User: Which surface of the target, a DUF2384 domain-containing protein from Rhodococcus, does this 77-residue minibinder cover?
Target: MTESANSYSDIVSFKEELHQMFSWVSDTEAANLLYPNHSDAELRLESLRGEGALIRLPRGLNWEYPRFQFDLAAGAVIPIAAHANVDLKAETDPWGALAWWETPIRIAGAQTPLELLARGQLTTRLVDNLTAMRRQAM
Starting binder: SMTIRERLERVKRIAKFIKEEIEKMPDSSSPKKREYIKEVKEYIEKFKKLVEKGADYDEIKNVAVQVLHLFELIMAE

Here is the predicted structure of the unmutated complex.
């Protein structure tokens, strides 16, 4: 077994670790949540994703979406999550966006953006400050 | 399942592999690819500094994700 094959195996297992840190819905579930009475729900979902508001990743032959992005009761994308995902370029960098959501924030007592979102404490101002810091570190 | 030490060693192997692959690359005429190469080198340095100072795994992991993502962009160009 070559070093390259071992490194490839490491990459696959690392991506699986990251995937396991989130809950997911299928593309059909997401489309039905957002567009429940539309025969073209999946086309509408793809259009919305193309605008950068949603993270999605491939899973086998299908797509799946992190569940945290949705307000299940309202049947809608959570606005602050959409705002953050656009700033993160989630349509072209879904893994980087996902990692940002799980990165502890020093100035917020090591809470992650995902934890702040769940507590209703993630604001547009905080997102803008954090994404500006990410660009500077790049 | 994997211990934190084992997870740390895995991302160290991934970062080392990517560093070596980047070092083998010839100069590119693509401005986008050159930008990604510059960025991945910066994130590899950040990774190394975090490891050296004993940062927790979660912080190191998130930098490793950025390294891996940039590498994949480079390979696609």
């Amino acid at each position: 077994m070559t070093e390259s094959a071992n490194s490839y195996s490491d990459i696959v297992s690392f991506k699986e670790e990251l995937h396991q840190m989130f809950s997911w819905v299928s593309d059909t579930e997401a489309a039905n949540l957002l567009y429940p009475n539309h025969s073209d729900a999946e086309l509408r979902l793809e259009s919305l994703r193309g605008e950068g508001a949603l993270i999605r990743l491939p899973r086998g032959l299908n797509w799946e979406y992190p569940r945290f992005q949705f307000d299940l009761a309202a049947g809608a994308v959570i606005p602050i999550a959409a705002h953050a995902n656009v700033d993160l370029k989630a349509e072209t960098d879904p893994w980087g966006a996902l990692a940002w959501w799980e990165t502890p924030i020093r100035i917020a007592g090591a809470q992650t953006p995902l934890e702040l979102l769940a507590r209703g404490q993630l604001t547009t101002r905080l997102v803008d400050n954090l994404t500006a810091m990410r660009r500077q570190a790049m | 399942s994997m211990t934190i030490r084992e997870r740390l060693e895995r991302v160290k192997r991934i970062a080392k592999f990517i560093k070596e692959e980047i070092e083998k690359m010839p100069d590119s005429s693509s401005p986008k690819k050159r930008e990604y190469i510059k960025e991945v080198k910066e994130y590899i340095e950040k990774f190394k500094k975090l490891v050296e100072k004993g940062a927790d795994y979660d912080e190191i992991k998130n930098v490793a994700v950025q390294v891996l993502h940039l590498f994949e962009l480079i390979m696609a160009e």

Expert: Mainly the target's N-terminal helix, with hydrophobic I11, F14 and L18 among charged D10, K15 and E17, plus a neighboring patch from D93 to T103. The binder's first and third helices make most of the contacts. All structures and binding effects here are computed, not measured. Each variant is compared with the parent, the best design so far.

User: Take binder V to A at position 11 and L to R at 68. Both original residues touch target F14, and L68 also meets I11 and K15.

Expert: The calculation strongly disfavors the pair and finds no reliable pose. Shrinking one hydrophobic side chain and charging another probably spoils the cover over F14.

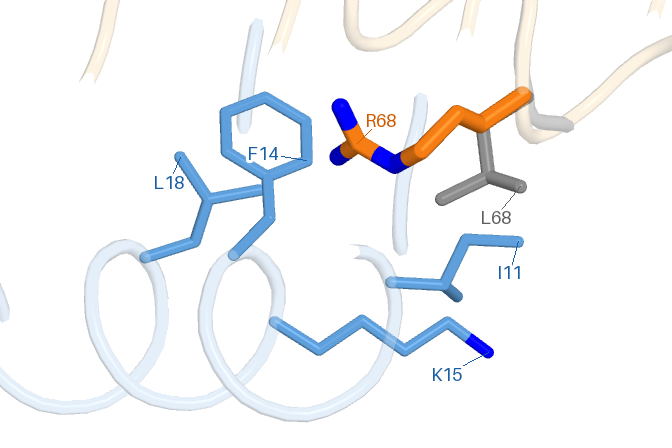
L to R at 68, overlaid on the parent's pose near I11, F14, K15 and L18, with the old side chain gray, the new orange and target residues blue. Each close-up shows one of several predicted models, with close polar atoms joined by dashes; some don't hold up in repeat predictions, and the text doesn't count them.

User: What about Y to H at 57 and Q to E at 66? Y57 hydrogen-bonds to target E17; Q66 grazes target G96 and R134.

Expert: They are predicted to impair binding severely, leaving the pose uncertain. Histidine may not reach E17, or glutamate may repel target D93.

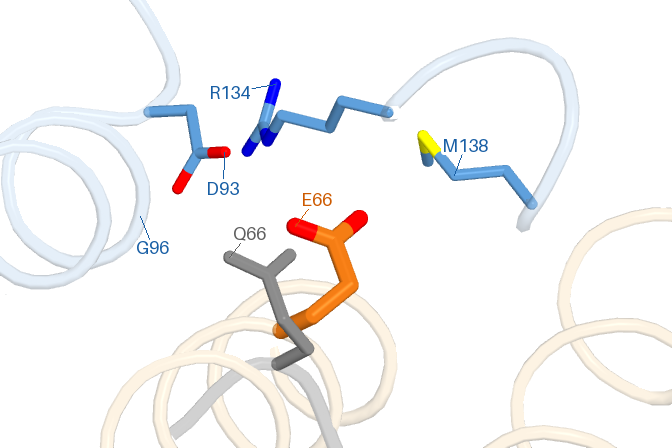
Q to E at 66, overlaid on the parent's pose near D93, G96 and R134.

User: And F to S at 17, E to Y at 39 and N to T at 62? F17 rests on target S4 and S7, E39 brushes M138, and N62 hydrogen-bonds to T103.

Expert: This variant is heavily disfavored, with no dependable model of the complex. Losing the aromatic ring could matter, but no mutation can be singled out.

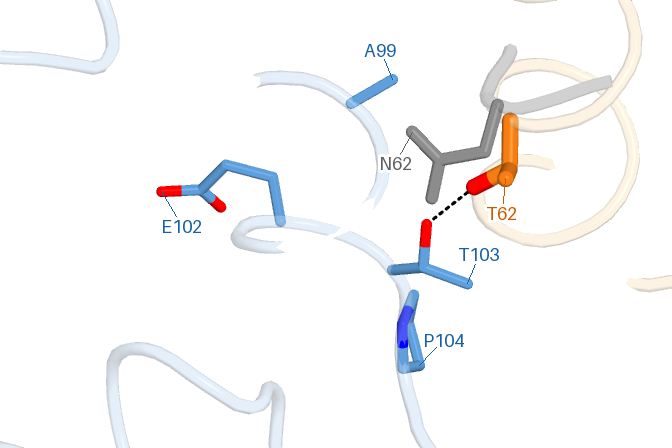
N to T at 62, near A99, E102, T103 and P104.

User: Suppose N goes to E at 62 and Q to R at 66, replacing the residues beside target T103 and G96.

Expert: That is predicted to improve binding, and becomes the parent. Binder E62 forms a salt bridge with target R134, while R66 bridges to D93 and touches M138. Matching these charges plausibly outweighs the hydrogen bonds lost, though the two mutations share the credit.

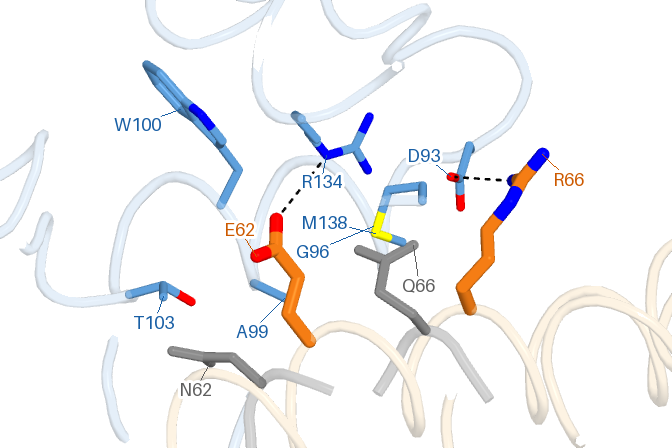
N to E at 62 and Q to R at 66, near D93, T103, R134 and M138.

User: How about K to R at 49, which has no stable target contact?

Expert: Predicted binding is essentially unchanged, so the parent stays. Arginine only skims target M138, apparently too little to matter.

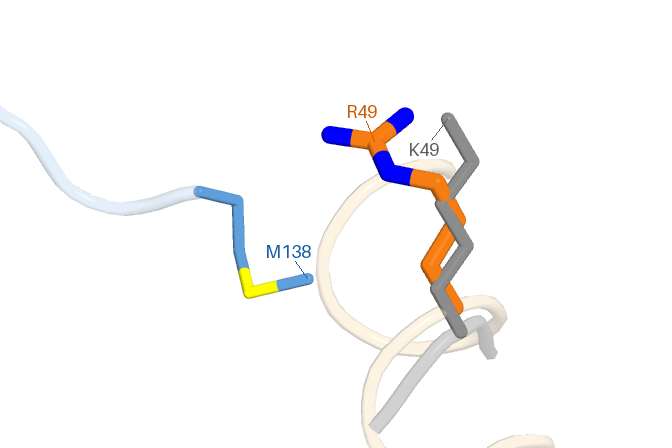
K to R at 49, near M138.

User: Consider R to L at 7 and L to I at 68. R7 has a salt bridge to target E17; L68 lies against I11 and K15.

Expert: The calculation disfavors them. Binder L7 hardly reaches E17, and I68 contacts F14 instead of I11 and K15. The lost charge pair or the shifted packing could be responsible.

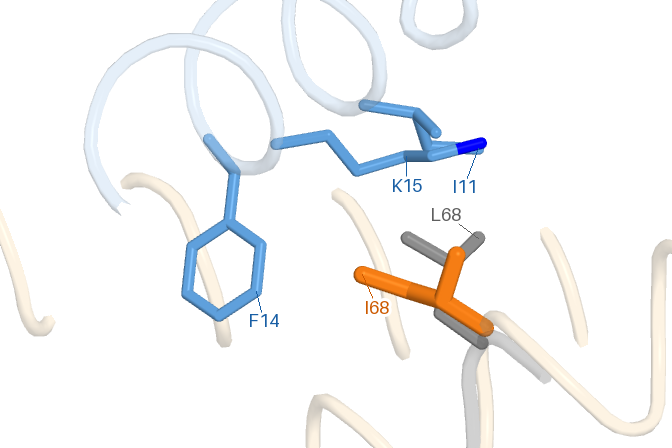
L to I at 68, near I11, F14 and K15.

User: What of K to E at 24 and H to R at 69? K24 lacks a lasting contact; H69 touches target D93 and hydrogen-bonds to the T92 backbone.

Expert: The prediction hardly moves, and neither is kept. Binder E24 stays unengaged and R69 retains the backbone bond. Binder R66 loses its bridge to D93 while Y57 regains its bond to E17, perhaps an even trade.

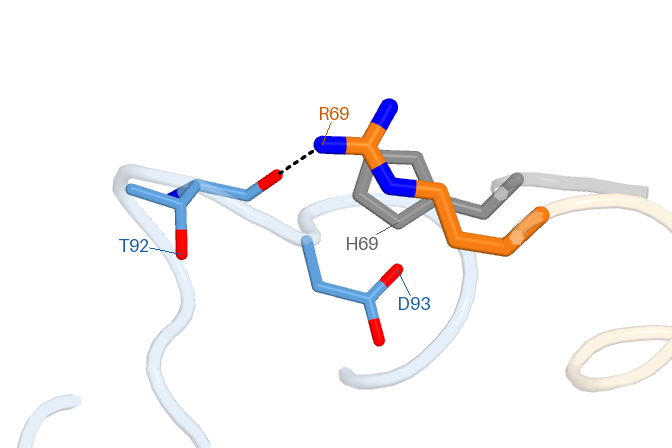
H to R at 69, near T92 and D93.

User: Now take R to E at 13 and R to K at 66. The arginines pair with target D10 and D93, respectively.

Expert: Predicted binding is badly impaired, and no convincing pose emerges. Glutamate facing D10 likely turns attraction into repulsion, though the shorter lysine may contribute.

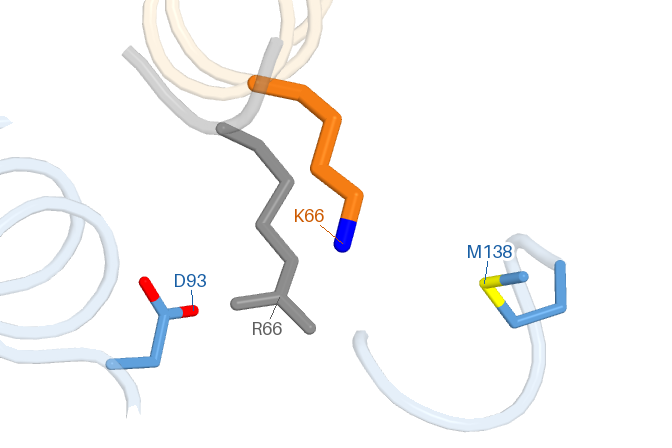
R to K at 66, near D93 and M138.

User: And K to R at 61? The lysine lies on target F14 and forms a salt bridge with E102.

Expert: The calculation strongly favors it, making this the parent. Binder R61 contacts F14 and M21, bridges to E17 and hydrogen-bonds to the E102 backbone. Arginine's longer reach and broad guanidinium group probably let it link both target regions.

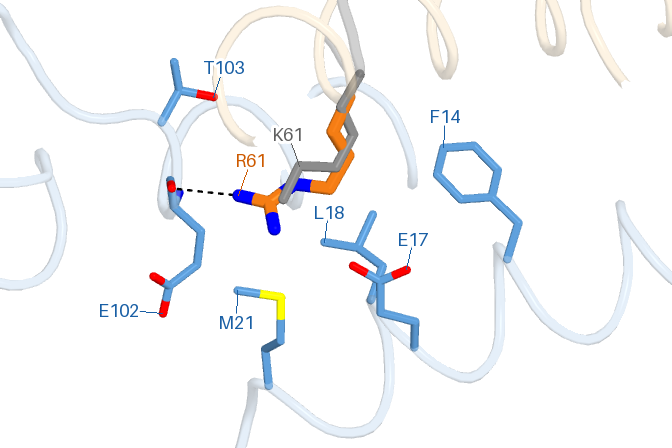
K to R at 61, near F14, E17, M21 and E102.

User: What does R to K do at 7, the salt bridge to target E17?

Expert: It is neutral in the calculation and is not adopted. Lysine keeps the bridge, suggesting either positive side chain serves.

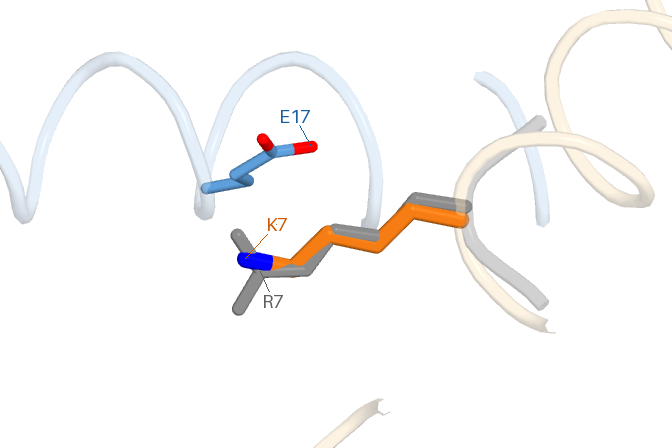
R to K at 7, near E17.

User: How about R to F at 13, the partner of target D10?

Expert: This is predicted to impair binding greatly, with no trustworthy pose. Phenylalanine cannot form the salt bridge, and as the only mutation it points to that pairing as important.

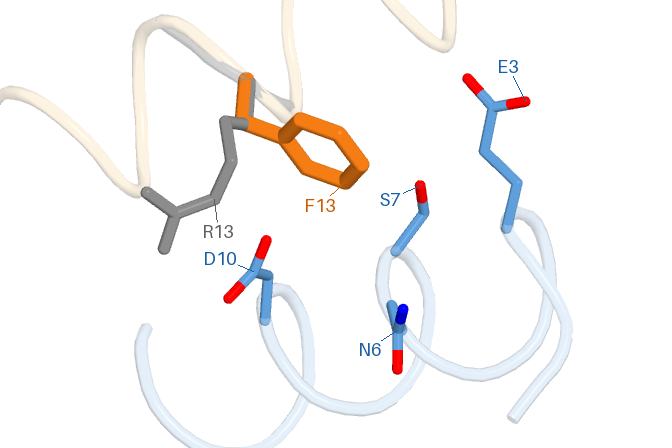
R to F at 13, overlaid on the parent's pose near E3, N6, S7 and D10.

User: Suppose R goes to K at 13 and Y to F at 57, where the old residues bond to target D10 and E17.

Expert: The pair is sharply disfavored, and the binder's placement becomes uncertain. Phenylalanine lacks the hydroxyl that reaches E17, and lysine may not reproduce arginine's geometry; either could explain it.

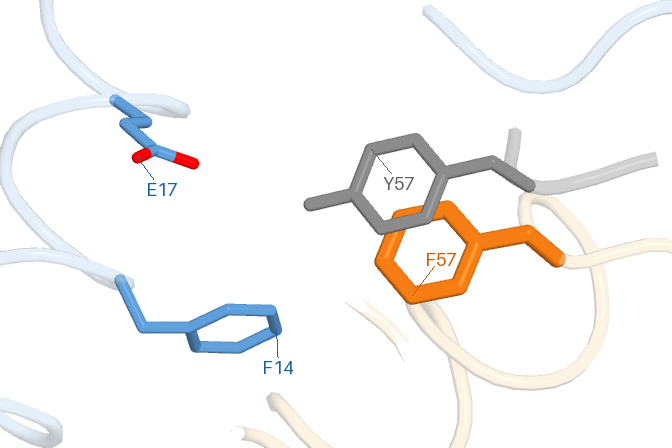
Y to F at 57, near F14 and E17.

User: What about K to R at 49 on this parent, where the lysine still has no steady partner?

Expert: Again the calculation shows no real difference, and the lysine stays. Arginine finds no partner either, so the position seems peripheral.

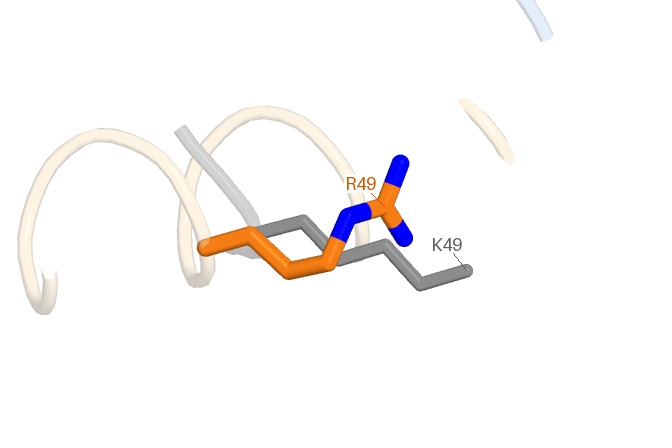
K to R at 49, with no target residue close enough to draw.

User: Take E to I at 39, V to A at 65 and H to N at 69. E39 has no persistent contact, V65 touches target F14, W95 and A99, and H69 touches D93.

Expert: Together they are predicted to improve binding, and all three carry forward. Binder I39 stays off the target, A65 keeps only F14, and N69 hydrogen-bonds to the T92 and W95 backbone. Binder R61 also gains contact with L18, and L68 with F14. Smaller side chains may let the helix settle closer, but their individual effects are unresolved.

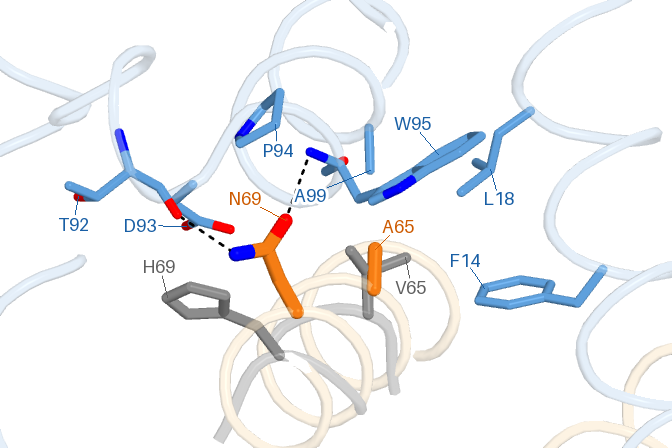
V to A at 65 and H to N at 69, near F14, T92, D93 and W95.

User: And R to L at 61 with E to D at 62? R61 spans target F14, E17, L18, M21 and E102; E62 touches A99 and W100 and bridges to R134.

Expert: The calculation heavily disfavors this and yields no credible pose. Leucine cannot make arginine's polar bonds, and aspartate may fall short of R134.

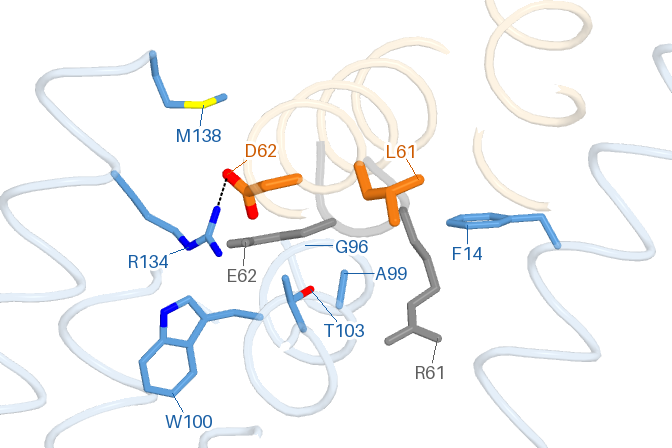
R to L at 61 and E to D at 62, near F14, A99, W100 and R134.

User: What about R to K at 7 with E to G at 42? R7 pairs with target E17, and E42 just brushes A137.

Expert: Predicted binding holds level, so the parent remains. Binder K7 preserves the bridge, and G42 gives up a contact that was probably marginal.

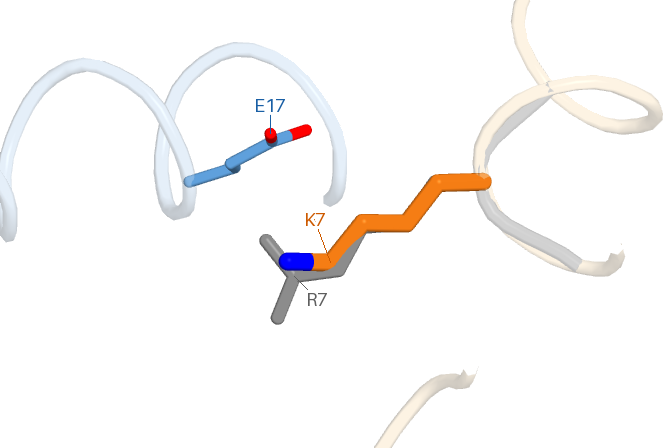
R to K at 7, near E17.

User: Consider R to K at 10, R to Q at 61 and A to M at 65. All three originals touch target F14, both arginines bridge to E17, and R10 hydrogen-bonds to S13.

Expert: A large impairment is predicted, without a reliable pose. Lysine offers fewer hydrogen bonds, glutamine has no charge, and methionine may crowd F14; any could contribute.

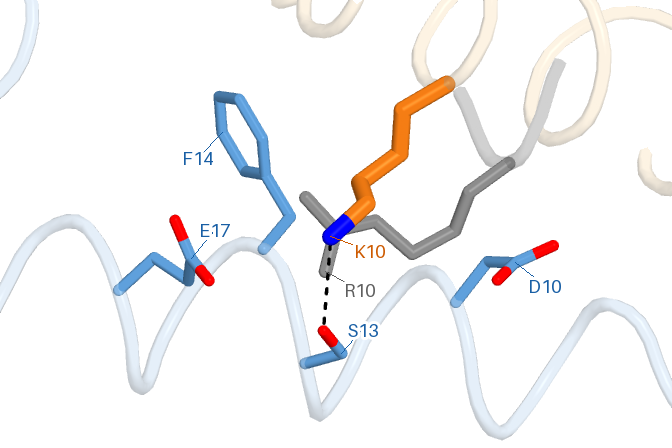
R to K at 10, near D10, S13, F14 and E17.

User: Which design comes out best, and what does this target want?

Expert: The one carrying I39, R61, E62, A65, R66 and N69, which has a confidently modelled interface and is strongly favored over the start.
Final binder: SMTIRERLERVKRIAKFIKEEIEKMPDSSSPKKREYIKIVKEYIEKFKKLVEKGADYDEIREVAARVLNLFELIMAE

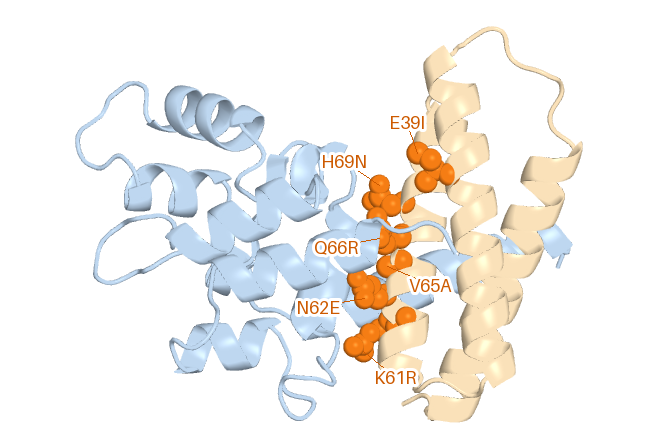
The final complex, with the target pale blue, the binder pale orange and side chains that differ from the start as orange spheres.

The predictions favor hydrophobic cover over target I11 and F14, supplied by binder V11, I14, F17, A64, A65 and L68, surrounded by complementary polar groups. Target E17 takes binder R10, R61, the Y57 hydroxyl and either arginine or lysine at 7. Target D10 pairs with binder R13, and K15 with E72. On the neighboring patch, binder E62 and R66 match target R134 and D93, while N69 bonds to the backbone.

The clearest single-mutation evidence supports arginine at binder positions 13 and 61, whereas 24, 42 and 49 appear tolerant. The calculations argue against removing the charge at 13 and, less directly because those mutations came in groups, against replacing Y57, shortening the side chains at 10, 61, 62 or 66, or putting charge into the hydrophobic patch.